Reading a binding site: a small helical protein against a response regulator domain

A phenylalanine sits in a loop of this target, just after a lysine and a proline, and offers a flat aromatic face beside a helix lined with greasy and acidic side chains. The target is a response regulatory domain-containing protein, from a family whose members commonly switch state when an aspartate is phosphorylated. The binder is an 81-residue minibinder made of three helices. Every structure and outcome below is computed, and only experiments could confirm them.

Target sequence: MKRILVVDDDIEVLETIQLILEIGGFKVSALNDGEEVFNRIESFNPDLILLDISLGHIDGRVLCEQLKSIESTSKIPILLISGLYDQKDFTTLNYGQDDFLSKPFQMDVLLKKIAKILSLEQDQSHLLN
Starting binder sequence: SLQEYFDRLEKLLPRSKSPIAIYILRNVFQQLAKLFKKKVKKKKKKGDDDDDDDDEEKPVEKEQIKELAKLFEKYAEEEKQ

Modelled complex:
């Protein structure tokens, strides 16, 4: 079972993403404070991080670059999540992320992107479990 | 199970005040309802004469799905303000 850390300071969005990932068969750790990401990585050992760029006073893009620059966390895939406002800049800028996804999004699009990054089978039959 | 996921949608929606969360929850509901339709078609195709339902996983009721659809429509209108 793959382990996904979700980081988003919007608690309602965070709970919604957690539901989607559990439908997808993932183990989930939800975190609403970007300052705790490194500690949570150590305790949870995620296979992938879903990282919102707007984390209150923390910029998730800067955090993504930090995670990718540090040897112990650099190999963890990161899917950046952005609001509509920032979508234009993401197609031309590379913060080390493996992919990006704009909010609002569809459940199947999120699950497809995760499966692709993790090299999982993209058969929709797993959504029934 | 599908029943468990519909139950969680029912629990989450009244607590949501985030337009983004409501939008995503509606999409989750729509995709789960689609999976429910597929599951019903598979069960109907299976010609099982034994309709003794001792299994602990009951099918999702169509009435729950209709009530959820009404709730999502109501919340979508309130968030337009």
């Amino acid at each position: 079972m793959k382990r996904i850390l979700v980081v988003d300071d919007d608690i309602e969005v965070l709970e919604t993403i957690q539901l989607i990932l559990e439908i997808g068969g993932f183990k989930v750790s939800a975190l609403n404070d970007g300052e705790e990401v490194f500690n949570r990585i150590e305790s949870f050992n995620p296979d992938l991080i879903l990282l919102d760029i707007s984390l209150g006073h923390i910029d998730g893009r800067v955090l993504c670059e930090q995670l990718k620059s540090i040897e112990s966390t650099s190999k963890i895939p990161i899917l950046l999540i952005s609001g509509l406002y920032d979508q234009k800049d993401f197609t031309t800028l590379n913060y080390g992320q493996d992919d990006f996804l704009s909010k609002p999004f569809q459940m199947d699009v999120l699950l497809k992107k995760i499966a692709k990054i993790l090299s999982l089978e993209q058969d929709q039959s797993h959504l029934l479990n | 199970s599908l029943q468990e996921y519909f139950d969680r949608l029912e629990k989450l929606l009244p607590r949501s005040k985030s337009p983004i969360a409501i939008y995503i929850l509606r999409n989750v509901f729509q995709q789960l309802a689609k999976l429910f339709k597929k599951k019903v078609k598979k069960k109907k195709k299976k010609g099982d004469d034994d309709d003794d339902d001792d299994d602990e996983e009951k099918p999702v009721e169509k009435e729950q799905i209709k009530e959820l659809a009404k709730l999502f429509e109501k919340y979508a209108e309130e968030e337009k303000q």

The phenylalanine is target Phe105. In the starting design, binder Ile24 packs against it and against target Thr16 and Pro104. Binder helix 1 lies along target Leu19, Glu22 and Ile23, with binder Arg8 forming a salt bridge to Glu22. The backbones of binder Lys17 and Ser18 hydrogen-bond to target Glu12. Helix 2 covers much of the rest. The starting design is the first working design, and each candidate below is compared with the working design of its moment.

What happens when Leu68, on binder helix 3, is shortened by L68A?

Result: The candidate is predicted to bind far more weakly, so the working design stays. Neither leucine nor alanine has a steady target contact, so the interface does not explain the drop. Losing greasy bulk probably weakens the binder's own packing.

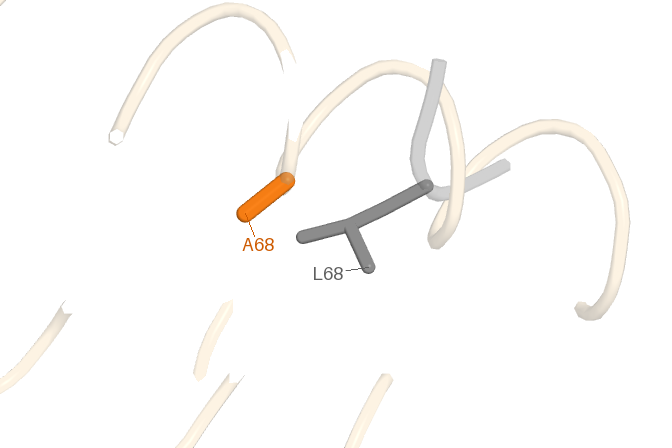
L68A, with the old side chain gray and the new one orange, the old binder laid onto the new pose; no target residue is close enough to be drawn in blue. Here and below, any dashes link polar atoms that lie close in one sampled model; the text follows the consensus of the predictions, so the two can differ.

What do three substitutions on helix 2, I20T + N27S + V28I, do together?

Result: Predicted affinity rises, and all three are carried forward. Thr20 keeps the contacts with target Val13 and Lys103 and adds Pro104. Ser27 keeps asparagine's packing on Gln106 and its side-chain hydrogen bond to the backbone of Met107. Ile28 keeps Ile20 and Met107 and adds Leu19. The extra carbon of isoleucine plausibly helps on this greasy patch, but the trio cannot be separated.

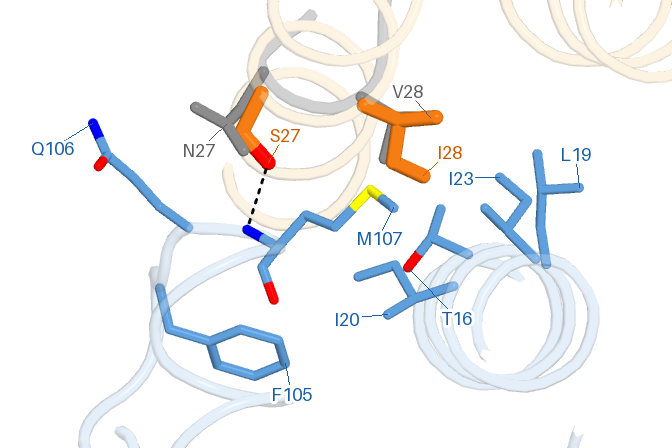
V28I and N27S beside target residues including Leu19, Ile20, Gln106 and Met107.

Does helix 1 need its tyrosine at position 5, or will histidine serve, as in Y5H?

Result: The candidate scores about level with the working design, which is kept. Tyr5 packs on target Leu19 and Ile23, while His5 keeps only Ile23. Histidine is also aromatic, which may be enough here.

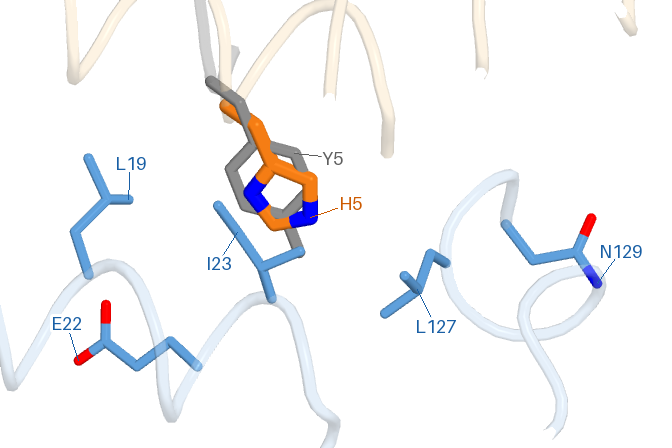
Y5H near target Leu19, Glu22, Ile23, Leu127 and Asn129.

How does L68A behave in the new working design, with Thr20, Ser27 and Ile28 in place?

Result: It is again expected to be a much weaker binder, and Leu68 stays. As before, neither side chain steadily touches the target, which again suggests a role inside the binder.

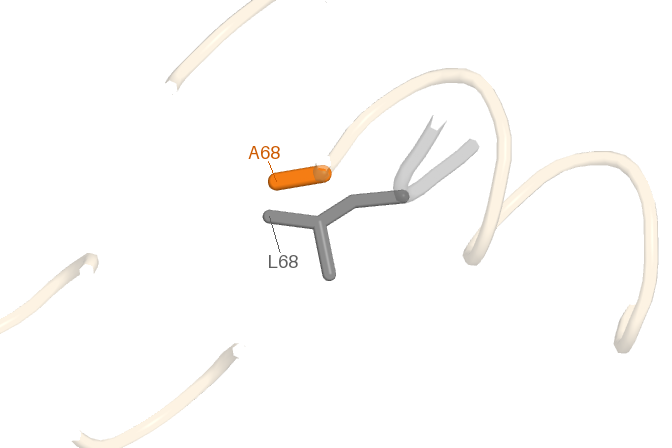
L68A in the updated design; no target residue is close enough to be drawn.

Can a larger aromatic side chain replace Leu32 on helix 2, as in L32F?

Result: This substitution is predicted to impair binding severely, and the leucine is retained. Leu32 only grazes target Ile23, whereas Phe32 packs on Ile23, Leu127 and Leu128. More contact accompanies a worse prediction, so contacts alone do not explain it. The bulky ring may fit poorly in the space available.

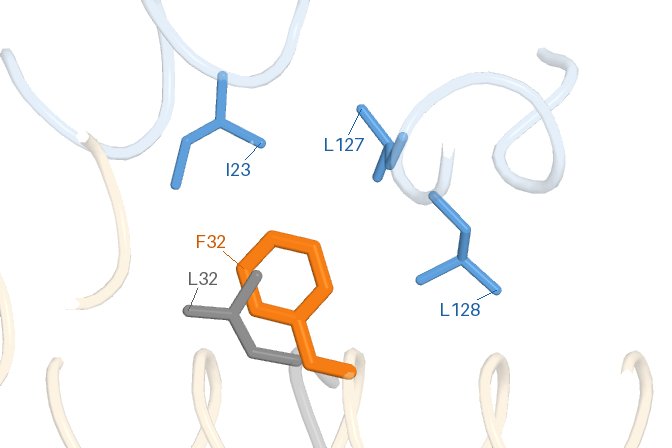
L32F with target Ile23, Leu127 and Leu128.

Farther along helix 2, what follows from L35A + K39R?

Result: The candidate scores above the working design and replaces it. Leu35 packs on target Leu127 and Leu128, but Ala35 only brushes them. Arg39 lightly touches His126 and Leu127, where Lys39 has no steady contact. Binder Leu2 and Tyr5 now pack on Leu127, while Leu9 loses its packing on Leu19. The smaller alanine may let helix 1 settle closer to Leu127, though the pair is not separated.

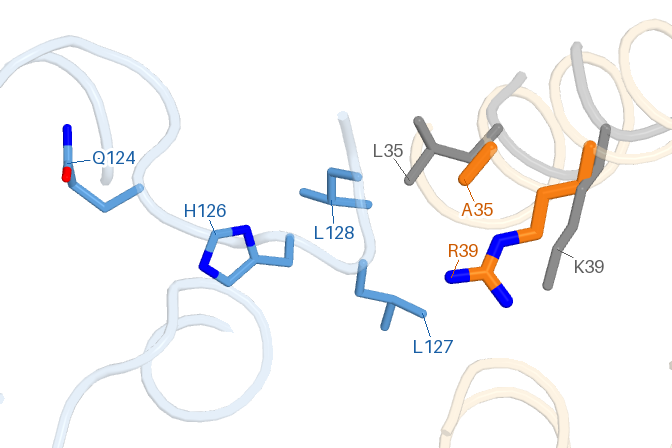
L35A and K39R near target Gln124, His126, Leu127 and Leu128.

Does the choice of basic residue matter near the end of helix 2, in K42R?

Result: Predicted affinity is essentially unchanged, so Lys42 stays. Both side chains make only a glancing contact with target Asn129. Since both are positively charged, a similar outcome is unsurprising.

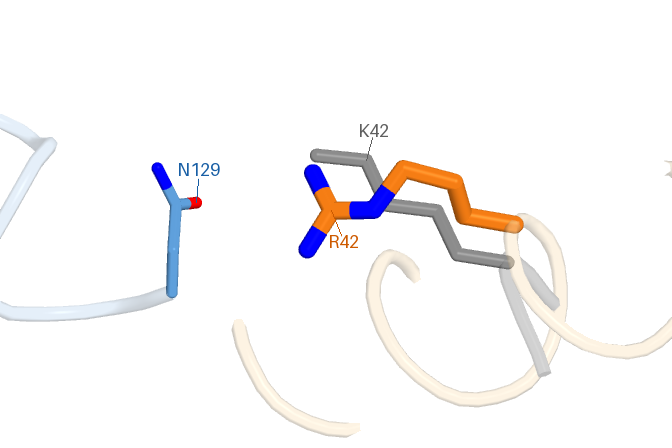
K42R beside target Asn129.

What if a nearby lysine loses its charge altogether, through K45A?

Result: The candidate is predicted to bind about as well as the working design, which is kept. Position 45 has no steady target contact before or after, consistent with a small effect.

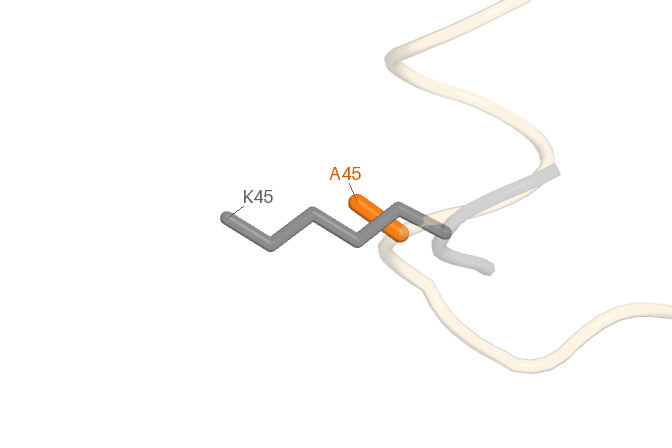
K45A; no target residue is close enough to be drawn.

And what if helix 3 gains a negative charge, through A76E?

Result: No clear change is expected, and Ala76 remains. Neither side chain steadily reaches the target, so the added charge probably sits too far away to matter much.

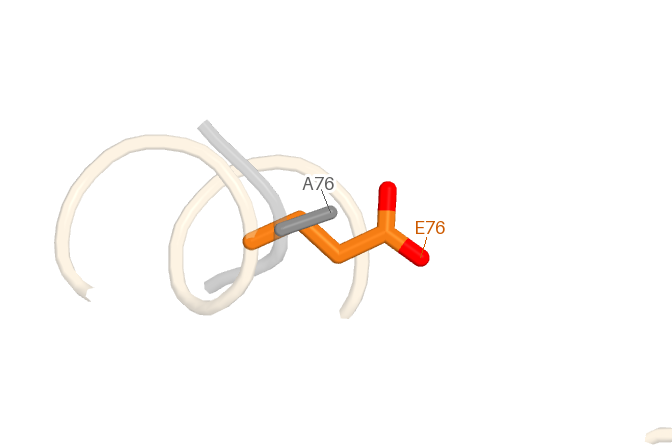
A76E; no target residue is close enough to be drawn.

What is the combined effect of R8E + L9F on helix 1 and R39A on helix 2?

Result: The candidate scores far below the working design and is set aside. Arg8 packs on target Leu19 and pairs with Glu22; Glu8 keeps the packing but loses the salt bridge. Phe9 packs on Leu19, which Leu9 only grazes, and Ala39 merely brushes Leu128. Putting an acid where a base faces Glu22 is a likely cost, but the three substitutions share the result.

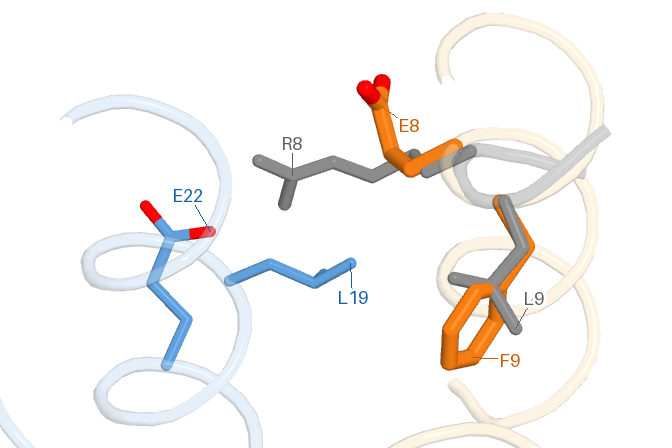
R8E and L9F near target Leu19 and Glu22.

Can L2W on helix 1 and I24Q on helix 2 (L2W + I24Q) make more of the surface?

Result: Predicted affinity falls, and neither is adopted. Trp2 keeps target Leu127 and adds Ile23 and Leu128. Ile24 packs on Thr16 and Phe105; Gln24 packs on Pro104 and Phe105, with side-chain hydrogen bonds to Thr16 and the backbone of Phe105. Elsewhere, Tyr23 loses its hydrogen bond to Gln106 and Ile28 its packing on Leu19. A polar side chain may suit this greasy spot less well, though L2W could also contribute.

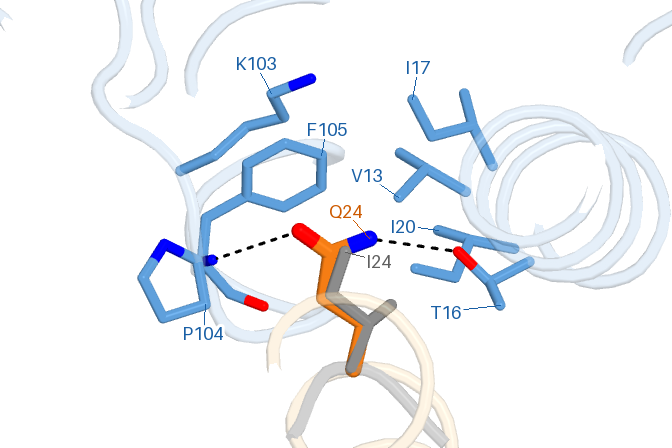
I24Q among target residues including Thr16, Pro104 and Phe105.

What does exchanging an aromatic residue for a basic one on helix 3, Y75K, do?

Result: The candidate is expected to be a stronger binder and becomes the working design. Neither Tyr75 nor Lys75 has a steady target contact, and the only listed change is that Tyr5 no longer packs on target Leu19. The contacts leave the gain unexplained.

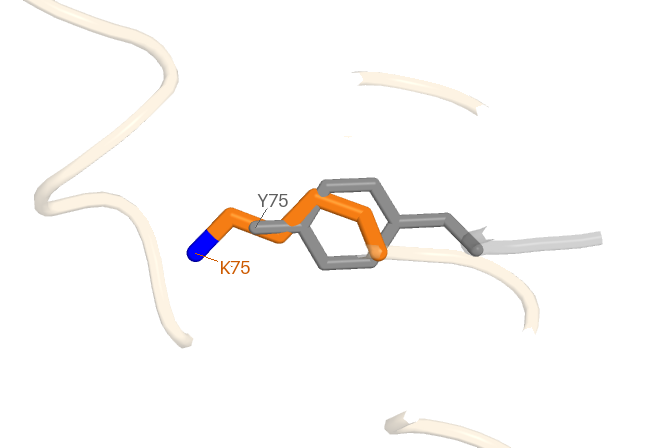
Y75K; no target residue is close enough to be drawn.

How does the interface respond to L9A + S27A + Q31M?

Result: Binding is predicted to be much weaker, so the working design holds. Ala9 only grazes target Leu19, on which Leu9 packs. Ser27 hydrogen-bonds to Gln106 and to the backbone of Met107; Ala27 loses both bonds and packs on Met107 instead. Met31 packs on Ile20, while Gln31 packs on Met107. Alanine cannot replace serine's hydrogen bonds, a probable part of the loss, but no single substitution can be blamed.

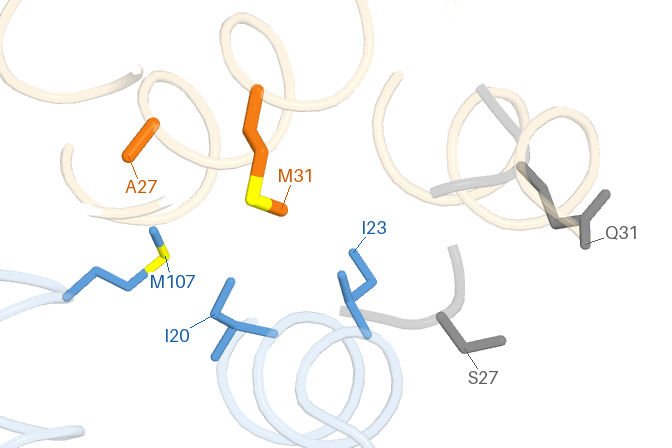
Q31M and S27A near target Ile20, Ile23 and Met107, the old binder laid onto the new pose.

What comes of S1N + K17R + I28T, spread over the start of the chain, the first loop and helix 2?

Result: The candidate scores below the working design and is not kept. Ile28 packs on target Leu19, Ile20 and Met107, but Thr28 keeps only Met107. Arg17 preserves the backbone hydrogen bond to Glu12, and Asn1 loses a faint touch on Asn129. Gln31 gains contacts with Asp108, while Tyr23 loses those with Gln106. Threonine's smaller greasy surface may contribute to the drop.

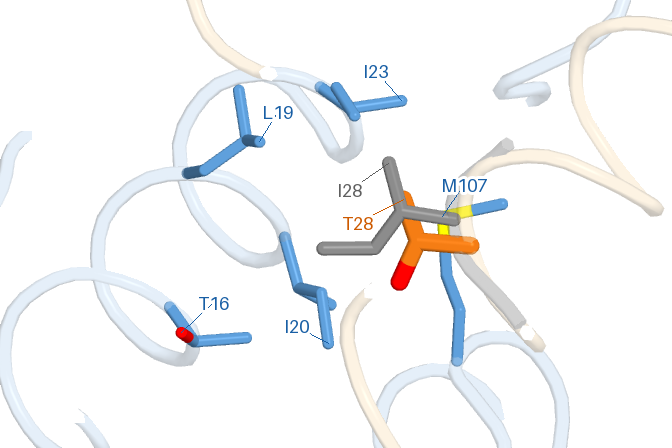
I28T near target Thr16, Leu19, Ile20, Ile23 and Met107.

Three neighbours on helix 2 change at once in A21L + L25N + I28M; what follows?

Result: This candidate is predicted to impair binding badly, and the working design stands. Leu21 packs on target Glu12 and Val13, where Ala21 packs only on Glu12. Asn25 just grazes Thr16, on which Leu25 packs, and Met28 keeps all three of isoleucine's contacts. The backbone hydrogen bonds from Lys17 and Ser18 to Glu12 disappear. The bulkier Leu21 may disturb that loop, but the cause is not isolated.

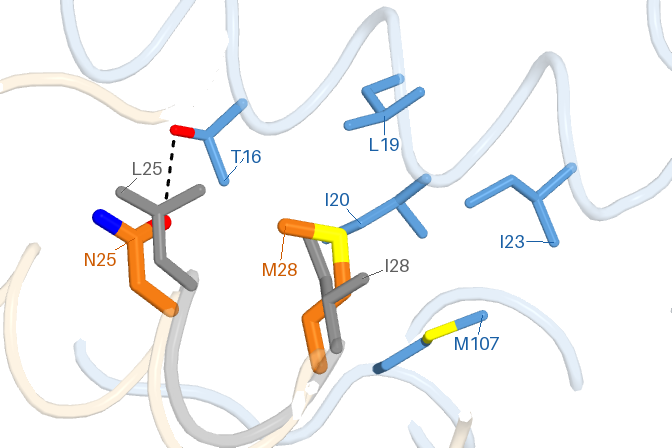
I28M and L25N near target residues including Thr16, Leu19, Ile20 and Met107.

Could E10I on helix 1 and S16H in the following loop (E10I + S16H) add something?

Result: The candidate scores roughly equal to the working design, which is retained. Position 10 has no steady target contact either way. Ser16 only grazes target Glu12, while His16 packs on Glu12 and Glu15 and hydrogen-bonds to Glu15 and to the backbone of Glu12. Ser18 loses its packing on Glu12, which may offset some of that gain.

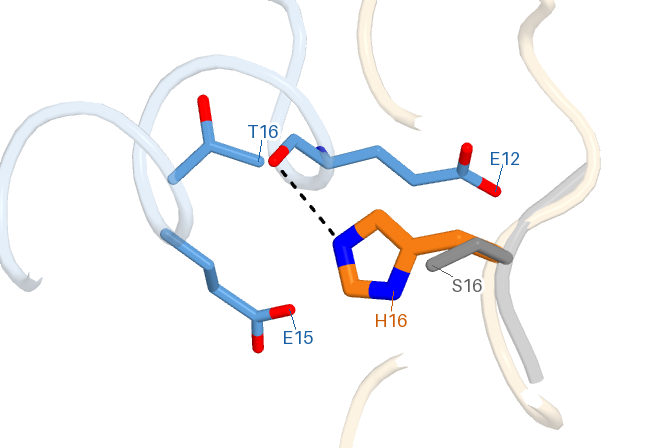
S16H with target Glu12, Glu15 and Thr16.

How does helix 2 tolerate T20D + I28E + Q31L?

Result: Predicted affinity falls sharply, and all three are dropped. Asp20 forms a salt bridge with target Lys103 but lies close to the like-charged Asp10. Glu28 loses Leu19 and Met107, keeps Ile20 and adds Leu127. Leu31 has no steady contact, where Gln31 packs on Met107. A charged side chain among greasy residues at position 28 is a likely penalty, though not a proven one.

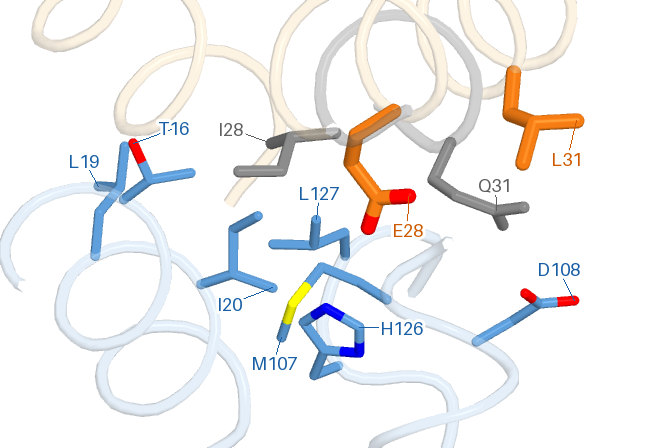
I28E and Q31L near target residues including Leu19, Ile20, Met107 and Leu127.

What is the outcome of L9R + I28F + Q31M?

Result: The candidate is expected to be a much weaker binder, leaving the working design in place. There, Leu9 packs on target Leu19, Ile28 on Leu19, Ile20 and Met107, and Gln31 on Met107. The model of the changed complex is too uncertain to read new contacts from. A charged arginine replacing a greasy leucine may be one cause.

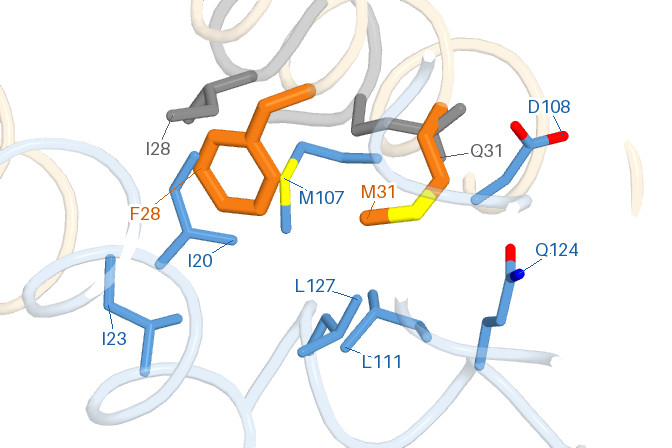
I28F and Q31M near target residues including Ile20, Met107, Asp108 and Leu127.

Finally for this region, what does S16K + I24G + A35I do?

Result: The candidate scores far below the working design and is rejected. In the working design, Ile24 packs on target Thr16 and Phe105, Ala35 packs on Leu127, and Ser16 grazes Glu12. The changed complex again has no dependable modelled arrangement. Glycine has no side chain to cover Phe105, a plausible loss, but the other two substitutions may also matter.

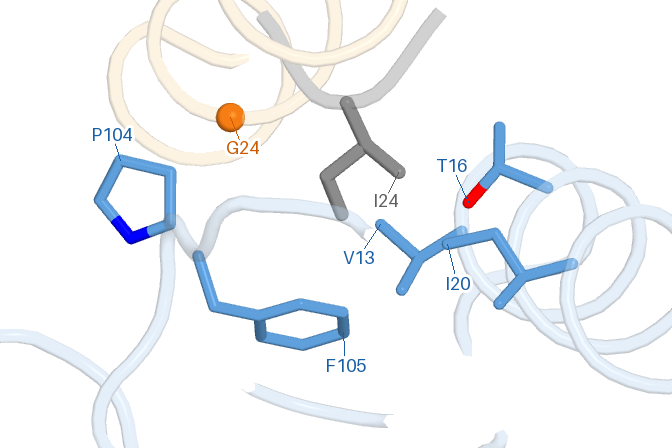
I24G near target Thr16, Pro104 and Phe105, the variant laid onto the earlier design's pose.

The best design overall carries I20T + N27S + V28I + L35A + K39R + Y75K and is predicted to bind far more strongly than the starting design.

Final binder sequence: SLQEYFDRLEKLLPRSKSPTAIYILRSIFQQLAKAFKKRVKKKKKKGDDDDDDDDEEKPVEKEQIKELAKLFEKKAEEEKQ

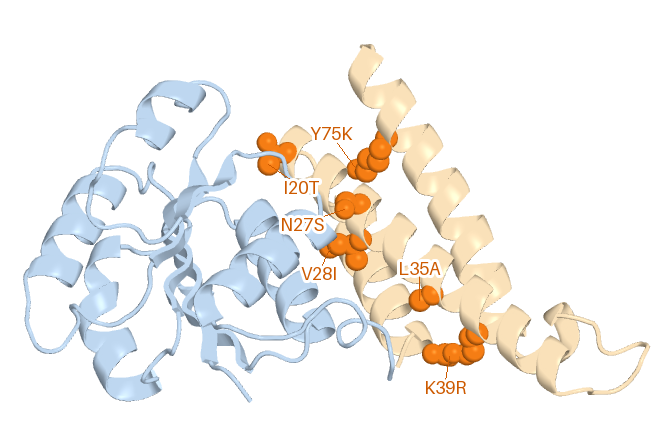
The whole final complex, with the target pale blue, the binder pale orange and the side chains that differ from the start as orange spheres.

What does this target want from a binder? The predictions favor a greasy centre on helix 2. Ile24 covers target Thr16 and Phe105, and Ile28 covers Leu19, Ile20 and Met107. Glutamine or glycine at 24, and threonine, methionine, glutamate or phenylalanine at 28, all appear in weaker candidates, though always with other substitutions. Leu9, against Leu19, follows the same pattern when changed to phenylalanine, alanine or arginine.

Around that centre, polar and charged groups have specific places. Ser27 hydrogen-bonds to Gln106 and the backbone of Met107, Arg8 pairs with Glu22, and the backbones of Lys17 and Ser18 hold Glu12. The predictions advise against acids at positions 8 and 20, although neither was tested alone. At position 5, tyrosine and histidine look interchangeable.

Size matters too. Phenylalanine at position 32 is disfavored on its own evidence, despite its added contacts, while a small alanine at 35 belongs to a favorable pair. Away from the target, keep Leu68 and prefer Lys75, since both were tested singly. Positions 42, 45 and 76 appear tolerant of the changes tried. The broad lesson is to match greasy to greasy and base to acid, and not to treat more contact as better binding.